# Designing a minibinder against the addiction module toxin RelE

Target, the addiction module toxin RelE: MQTIVELPEFIRASEGLFSDEEKRSLINYLAVHPQSGDLIRGTGGIRKLRWAIQGKGKSGGARVIYYYHNETIPLFLLTAFGKNEKANISPAERNDLAKLTNLLQKHYGDKNE

Starting binder: MKKIKSAEFRIYDGGVEFIIIFSLKNGEYKVKFYADKSDIEKAKKKYKPIIELLFEIFEFLER

In silico complex, binder last:
Amino acid sequence: MQTIVELPEFIRASEGLFSDEEKRSLINYLAVHPQSGDLIRGTGGIRKLRWAIQGKGKSGGARVIYYYHNETIPLFLLTAFGKNEKANISPAERNDLAKLTNLLQKHYGDKNE
Amino acid sequence: MKKIKSAEFRIYDGGVEFIIIFSLKNGEYKVKFYADKSDIEKAKKKYKPIIELLFEIFEFLER
């Protein structure tokens, strides 16, 4: 069973993007398909998943940014944004996320090396 | 001083949602995570490592 954790930025961002029903569907999907998102190069395990949101139609879909390593570490929902909000994470955001993944990998990765 | 300010849970049709508020020197940080209903009695032991990791994450983000 994959544990899924919503971090504060995801909680804040998701309140404007997802209904409660849509968020539960997203969480259930990731619990079964944790590697479904595209790996973001240079981040050490962060993925971007496109997720349709009913109230916005196809063009108003969301992007979910999350970290997944394996079943022994929680899947962390990091942030989300709408397609119209921005096209991608910025270089500064990418660097911040890479620092976070280094922390997560150091905490758990020491057991794998 | 860091600590858990509050911990609440909510039962839903697929399990249990935990809402935890961490208090660190620069502010409060809200986290949600989801567990099976069968895990409630084992929550302290099962989720303690997750709680400790979350403290480290928030301390890192405050830097």

All structures and binding effects described here were computed, and none was measured.

## F33I and L61M

Swapping F33I and L61M into the binder increased its predicted affinity. On the binder's third strand, I33 lay against target V5 as the phenylalanine had, while helix position 61 made no lasting target contact with either side chain. The contacts did not explain the gain. Both swaps were kept.

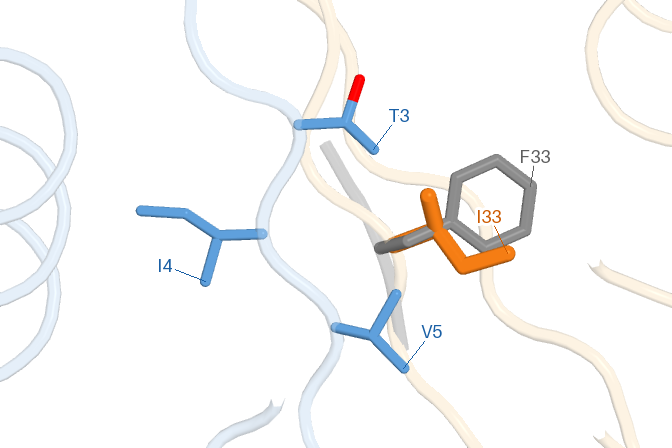
F33I beside target T3, I4 and V5, with the old side chain gray, the new one orange and target residues blue. In every panel, a dashed line is a polar contact in that particular model; only those that persist from model to model count as bonds in the text.

## G15M, L53I, E56L and F60M

The mutant G15M, L53I, E56L, F60M showed enhanced binding in the prediction. On the second strand, M15 reached target I27. In the helix, I53 traded target F76 for L103 while retaining L104, H107 and Y108. L56 settled against target L103, which the glutamate had only grazed, and M60 added target L100 and L103 to an existing K99 contact. Aliphatic side chains plausibly suited this leucine-rich target helix, though no single swap could be credited. All four were carried forward.

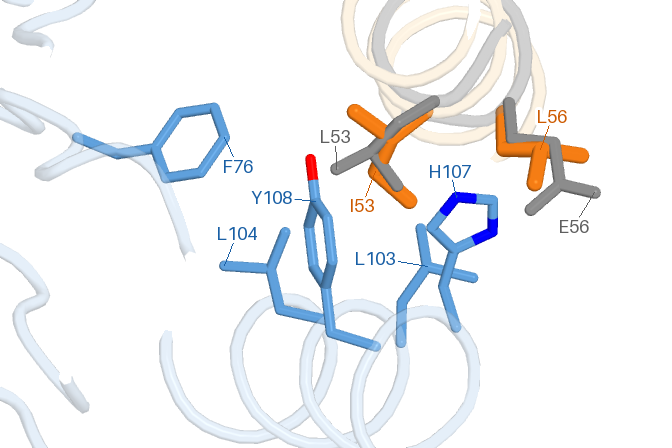
L53I and E56L with target F76, L103, L104, H107 and Y108.

## V31L, I50K, L56R and F58L

As a variant of the best design so far, V31L, I50K, L56R, F58L was a weaker predicted binder. L31 still met target L7 and P8, and L58 still met P8. K50 left target P74 to hydrogen-bond with Y108, while R56 lost target L103. Placing two charges near a largely nonpolar surface may have cost more than the new bonds returned. The swaps were dropped.

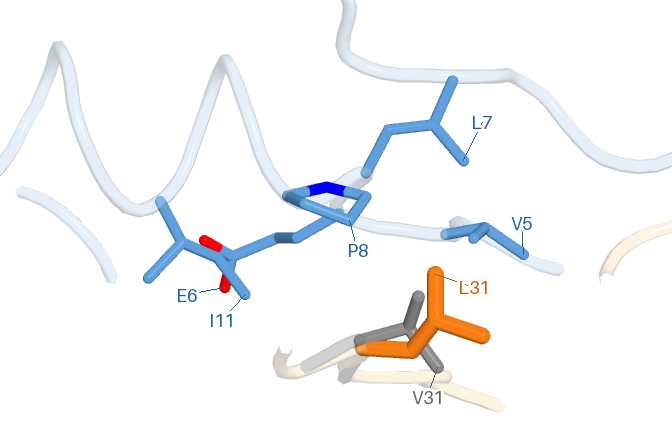
V31L with target V5, E6, L7, P8 and I11.

## K32L and D36W

K32L with D36W was estimated to leave binding about unchanged. On the third strand, L32 kept the backbone hydrogen bond to target E6, added target I11 and removed a positive charge near target K23. W36 spread from target M1 onto Q2, I27 and A31, while binder M15 lost I27. The broader coverage brought no net benefit, and neither swap was kept.

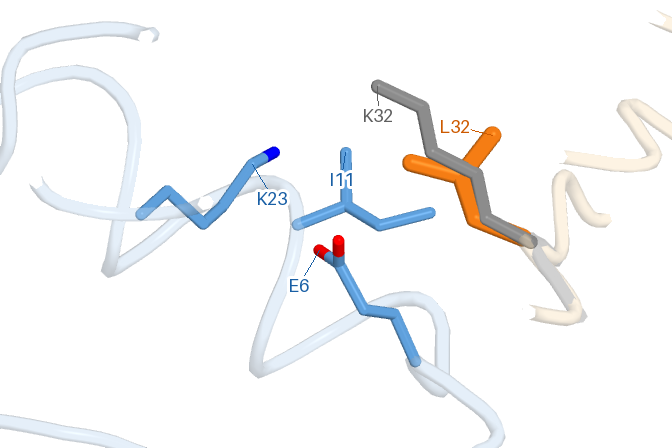
K32L with target E6, I11 and K23.

## M15L and I57T

The modelled effect of M15L with I57T was to reduce binding. L15 only brushed target I27, where methionine had rested. In the helix, T57 exchanged target L100 for L104, and binder I53, L56 and M60 each lost contact with part of the target helix. A smaller, polar threonine probably fitted poorly among leucines, although M15L may have shared the cost. Both were discarded.

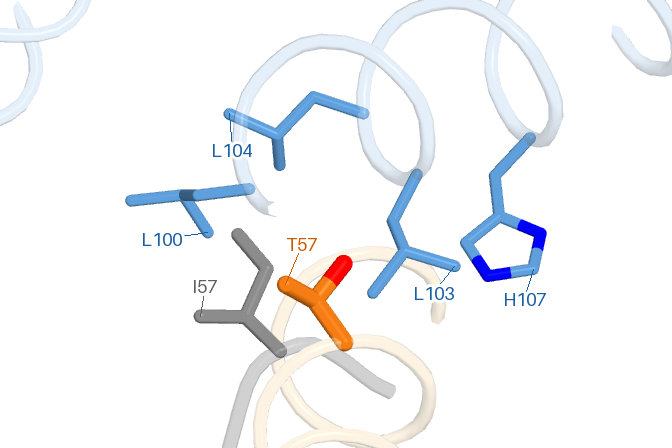
I57T with target L100, L103, L104 and H107.

## V31D, L54W, L56A and F58Y

With V31D, L54W, L56A and F58Y on the binder, predicted affinity fell far below that of the best design so far. The complex could not be modelled reliably, so the new contacts were unknown. Binder V31 and F58 had both rested on target P8, L54 had skimmed target V5, L7 and F76, and L56 had met target L103. Burying an aspartate or crowding in a tryptophan were plausible causes. None was retained.

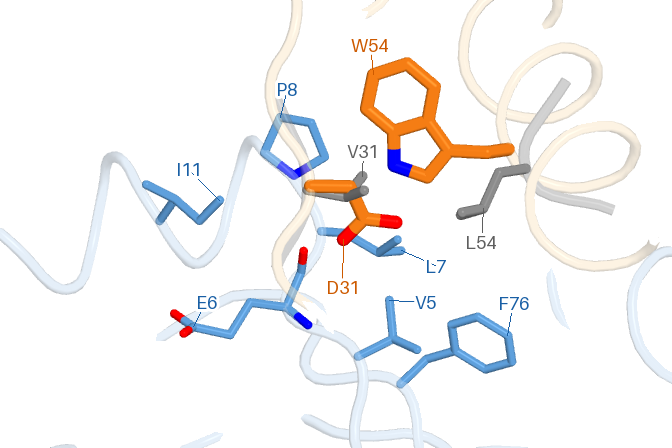
V31D and L54W with target V5, E6, L7, P8, I11 and F76.

## Y34R and I50L

The mutant Y34R, I50L roughly preserved computed binding. R34 kept the backbone hydrogen bond to target I4 and the contact with I27, but its side chain bonded to target N28 instead of E6. L50 moved from target P74 to V5 and F76, and binder M15 lost target I27. Gains and losses may have cancelled, and the pair was set aside.

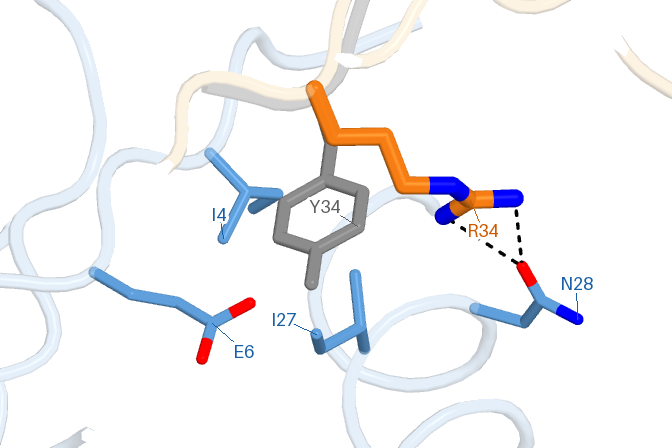
Y34R with target I4, E6, I27 and N28.

## K30R and L54G

K30R with L54G made a much weaker predicted binder than the best design so far. R30 merely skimmed target I11, against which the lysine had lain, and G54 lost the leucine's light contact with target V5, L7 and F76. Binder M15, D36 and I57 also lost contacts. Glycine may have left a cavity and loosened the helix, but its effect was not isolated. Both swaps were dropped.

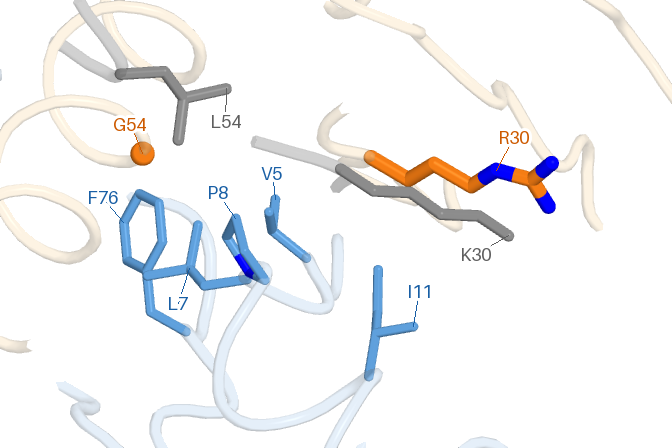
K30R and L54G with target V5, L7, P8, I11 and F76.

## D36Y, I53Y and L54M

The calculation indicated that D36Y, I53Y and L54M together diminished binding. Y36 gained a hydrogen bond to target N28, and M54 pressed more closely on target L7 and F76. However, Y53 gave up target L103 and L104, and binder L56 and I57 also lost L103. Poorer coverage of those leucines may have outweighed the additions. The mutant was not kept.

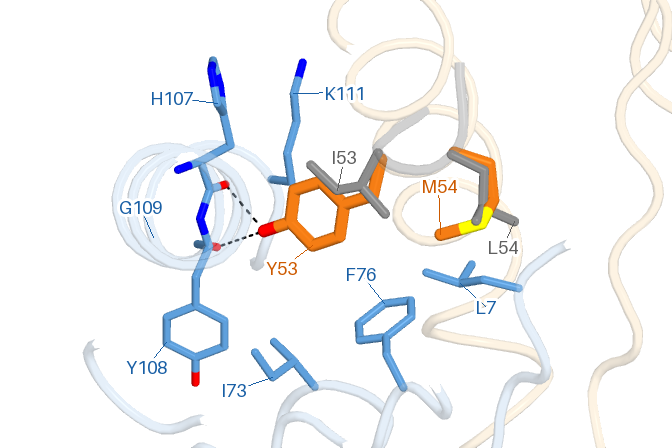
I53Y and L54M with target L7, I73, F76, H107, Y108, G109 and K111.

## P49W and L54W

What P49W and L54W did to predicted binding was reduce it sharply. Both helix positions had touched the target only lightly; now W49 leaned on target Y108 and W54 on target P8. Meanwhile binder M15, D36 and I57 lost target I27, M1 and L103, respectively, suggesting that the bulky rings shifted the binder. Neither was carried forward.

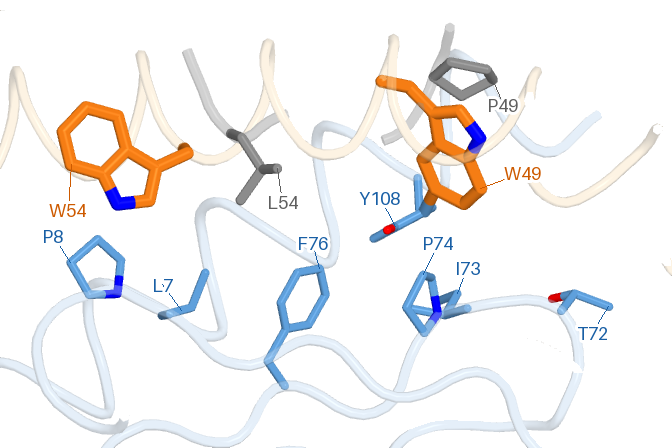
P49W and L54W with target L7, P8, T72, I73, P74, F76 and Y108.

## K3Y and G14N

Placing K3Y and G14N on the binder increased computed affinity over the best design so far. Both sat in loops. Position 3 had no persistent target contact before or after, and N14 gained only a glancing one with target M1, too little to explain the result. Both swaps were kept.

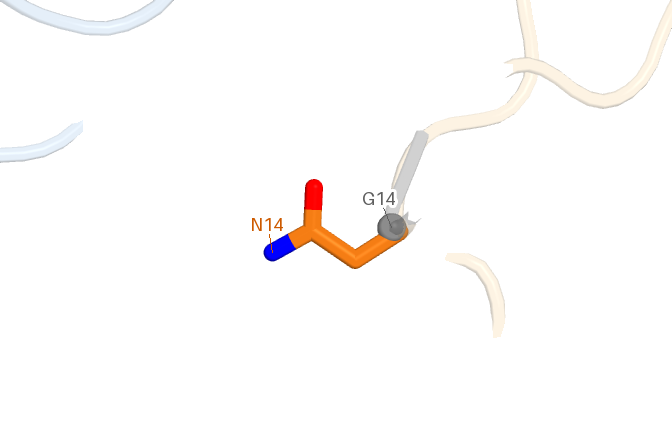
G14N, with no target residue near enough to be drawn.

## I33F and Y34F

In the mutant I33F, Y34F, modelled binding was diminished. The restored F33 still lay on target V5. F34 kept its backbone bond to target I4 and its contact with I27, but lost the hydroxyl's bond to target E6 and the packing against I4 and E6. Since the Y34R mutant had lost that bond without a net penalty, the reversal at position 33 may also have mattered. I33 and Y34 stayed.

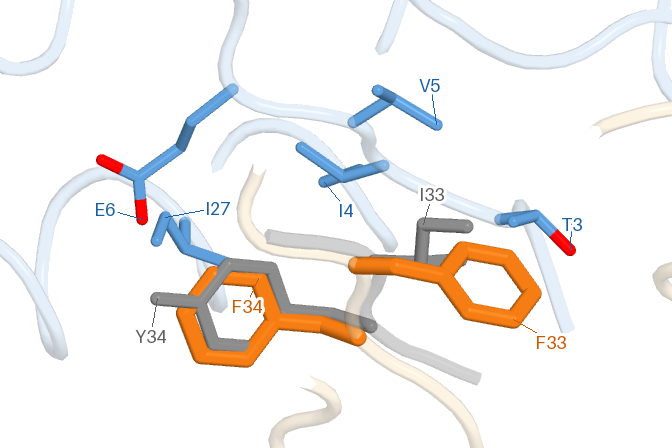
Y34F and I33F with target T3, I4, V5, E6 and I27.

## Y29V, K32H and L56N

Compared with the best design so far, Y29V, K32H, L56N was expected to be a weaker binder. V29 still touched target P8, and H32 added a hydrogen bond to target E6 and contact with I11. N56 lost target L103, while binder I57 and M60 lost target L100 and K99. A polar residue facing that helix, or the smaller side chain at position 29, could have been responsible. All three were dropped.

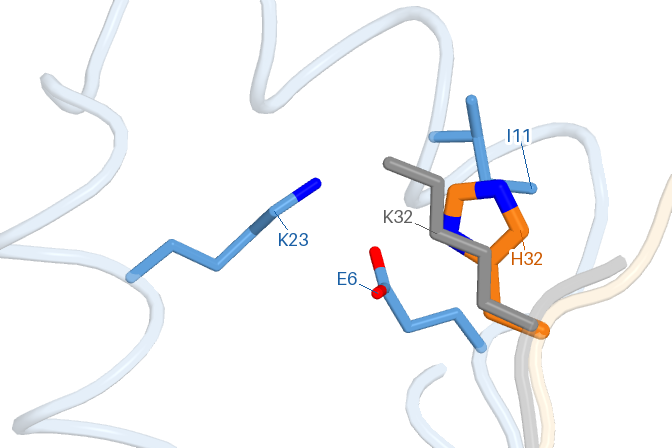
K32H with target E6, I11 and K23.

## A7M, A35I and D36E

A7M, A35I and D36E were together estimated to boost binding. Position 7, on the first strand, still made no stable target contact, and I35 grazed target T3 as alanine had. E36 lay against target M1 and hydrogen-bonded to its backbone, perhaps because glutamate reaches farther than aspartate. Binder D13 also gained a salt bridge with target R24. The three swaps were adopted, their separate shares unknown.

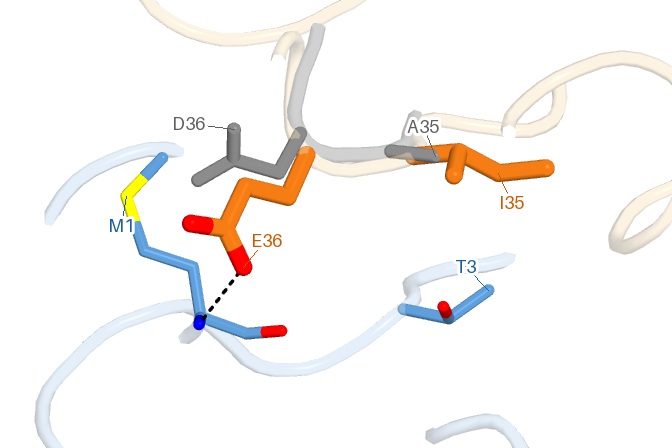
D36E and A35I with target M1 and T3.

## V31M and M60W

The computed effect of V31M with M60W was a large drop in binding. M31 moved from target P8 to V5 and L7. W60 bonded to the backbone of target D96 but gave up K99 and L103, and the salt bridge between binder D13 and target R24 disappeared. Either larger side chain might have pushed the binder out of position. Both were rejected.

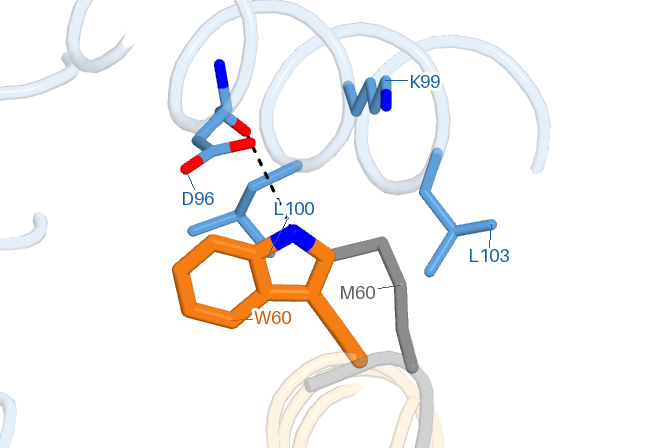
M60W with target D96, K99, L100 and L103.

## N26K and V31A

With N26K and V31A on the binder, predicted affinity about matched the best design so far. Loop position 26 remained without a lasting target contact. A31 lost target P8, as did binder Y29, while binder I53 and L56 lost target L103 and binder L54 gained target V5. Position 31 seemed to tolerate a smaller side chain, but the pair was not kept.

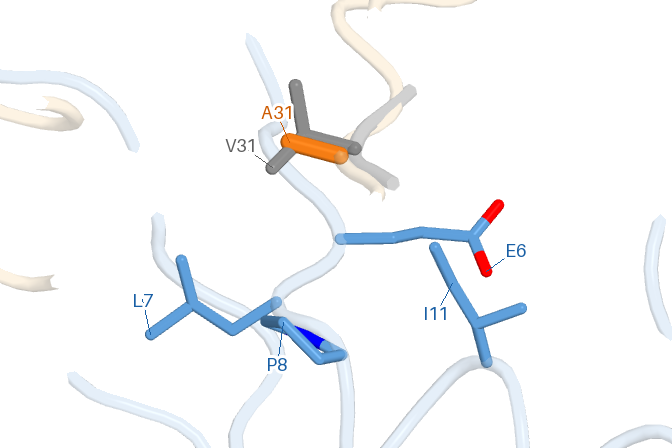
V31A with target E6, L7, P8 and I11.

## S6T, K25P and K30L

The mutant S6T, K25P, K30L had diminished binding in the prediction. L30 rested on target I11 as the lysine had, and positions 6 and 25 had no regular target contact in either form. The contacts offered no explanation, though proline could have strained its loop. The set was discarded.

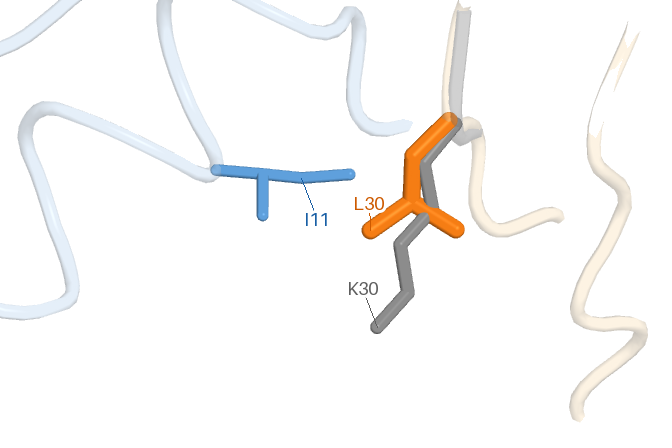
K30L beside target I11.

## K32F, Y34R and I57L

As a variant of the best design so far, K32F, Y34R, I57L was a far weaker predicted binder. F32 and R34 kept their backbone bonds to target E6 and I4, and L57 retained target L100 and L103. R34 again switched its side-chain bond from target E6 to N28, while binder Y12 lost target I27 and binder D13 lost target R24 and N28. Arginine, tolerated earlier, may now have competed with the D13 loop, but the other swaps could not be excluded. None was kept.

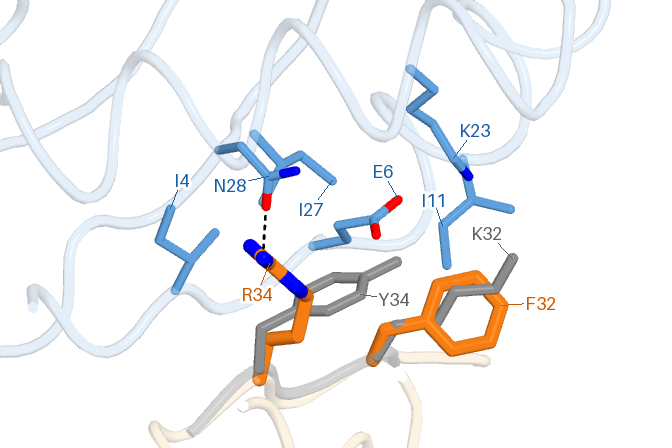
Y34R and K32F with target I4, E6, I11, K23, I27 and N28.

## K30L, S38T and I40K

The calculation indicated that K30L, S38T and I40K boosted binding. L30 again took over the lysine's contact with target I11. Loop position 38 and helix position 40 made no lasting target contact before or after, and binder L56 lost target L103, so the contacts left the gain unexplained. K30L had also appeared in a mutant predicted to bind more weakly, which suggested that its companions mattered. All three were kept.

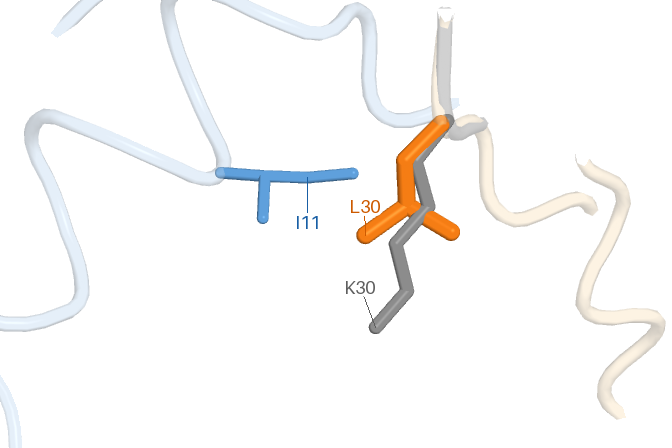
K30L next to target I11.

## The final design

That last mutant was the best overall, with far better predicted binding than the start. It carried K3Y, A7M, G14N, G15M, K30L, F33I, A35I, D36E, S38T, I40K, L53I, E56L, F60M and L61M, and its interface was modelled with confidence.

Final binder: MKYIKSMEFRIYDNMVEFIIIFSLKNGEYLVKIYIEKTDKEKAKKKYKPIIEILFLIFEMMER

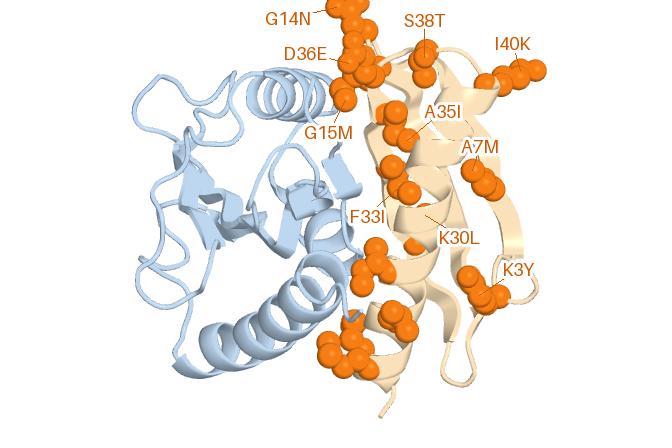
The whole final complex, with the target pale blue, the binder pale orange and side chains that differ from the start as orange spheres.

## What RelE wants from a binder

The predictions favored a binder strand paired with the target's N-terminal strand, through backbone hydrogen bonds from binder positions 32 and 34 to target E6 and I4. Around that pairing they favored isoleucine at 33 over target V5, tyrosine at 34 against target I4, E6 and I27, and binder Y29, V31 and F58 around target P8. At the edge, binder M15 and E36 met target M1, and the acidic binder D13 paired with target R24.

They also favored an aliphatic helix face, binder I53, L56, I57 and M60, turned toward the target helix bearing L100, L103 and L104. Mutants with polar residues at 56 or 57, or aromatic ones at 53 or 60, all lost predicted binding.

Binder positions 31 and 54 appeared sensitive to fit. The predictions favored valine at 31 and tolerated alanine, but went against mutants with larger or charged residues there. Every mutant replacing L54 fared worse, especially with glycine or tryptophan. Because swaps always came in groups, these preferences remained inferences. Extra contacts from bulky rings never came with better predicted binding, whereas some mutants that hardly altered the contacts did improve it.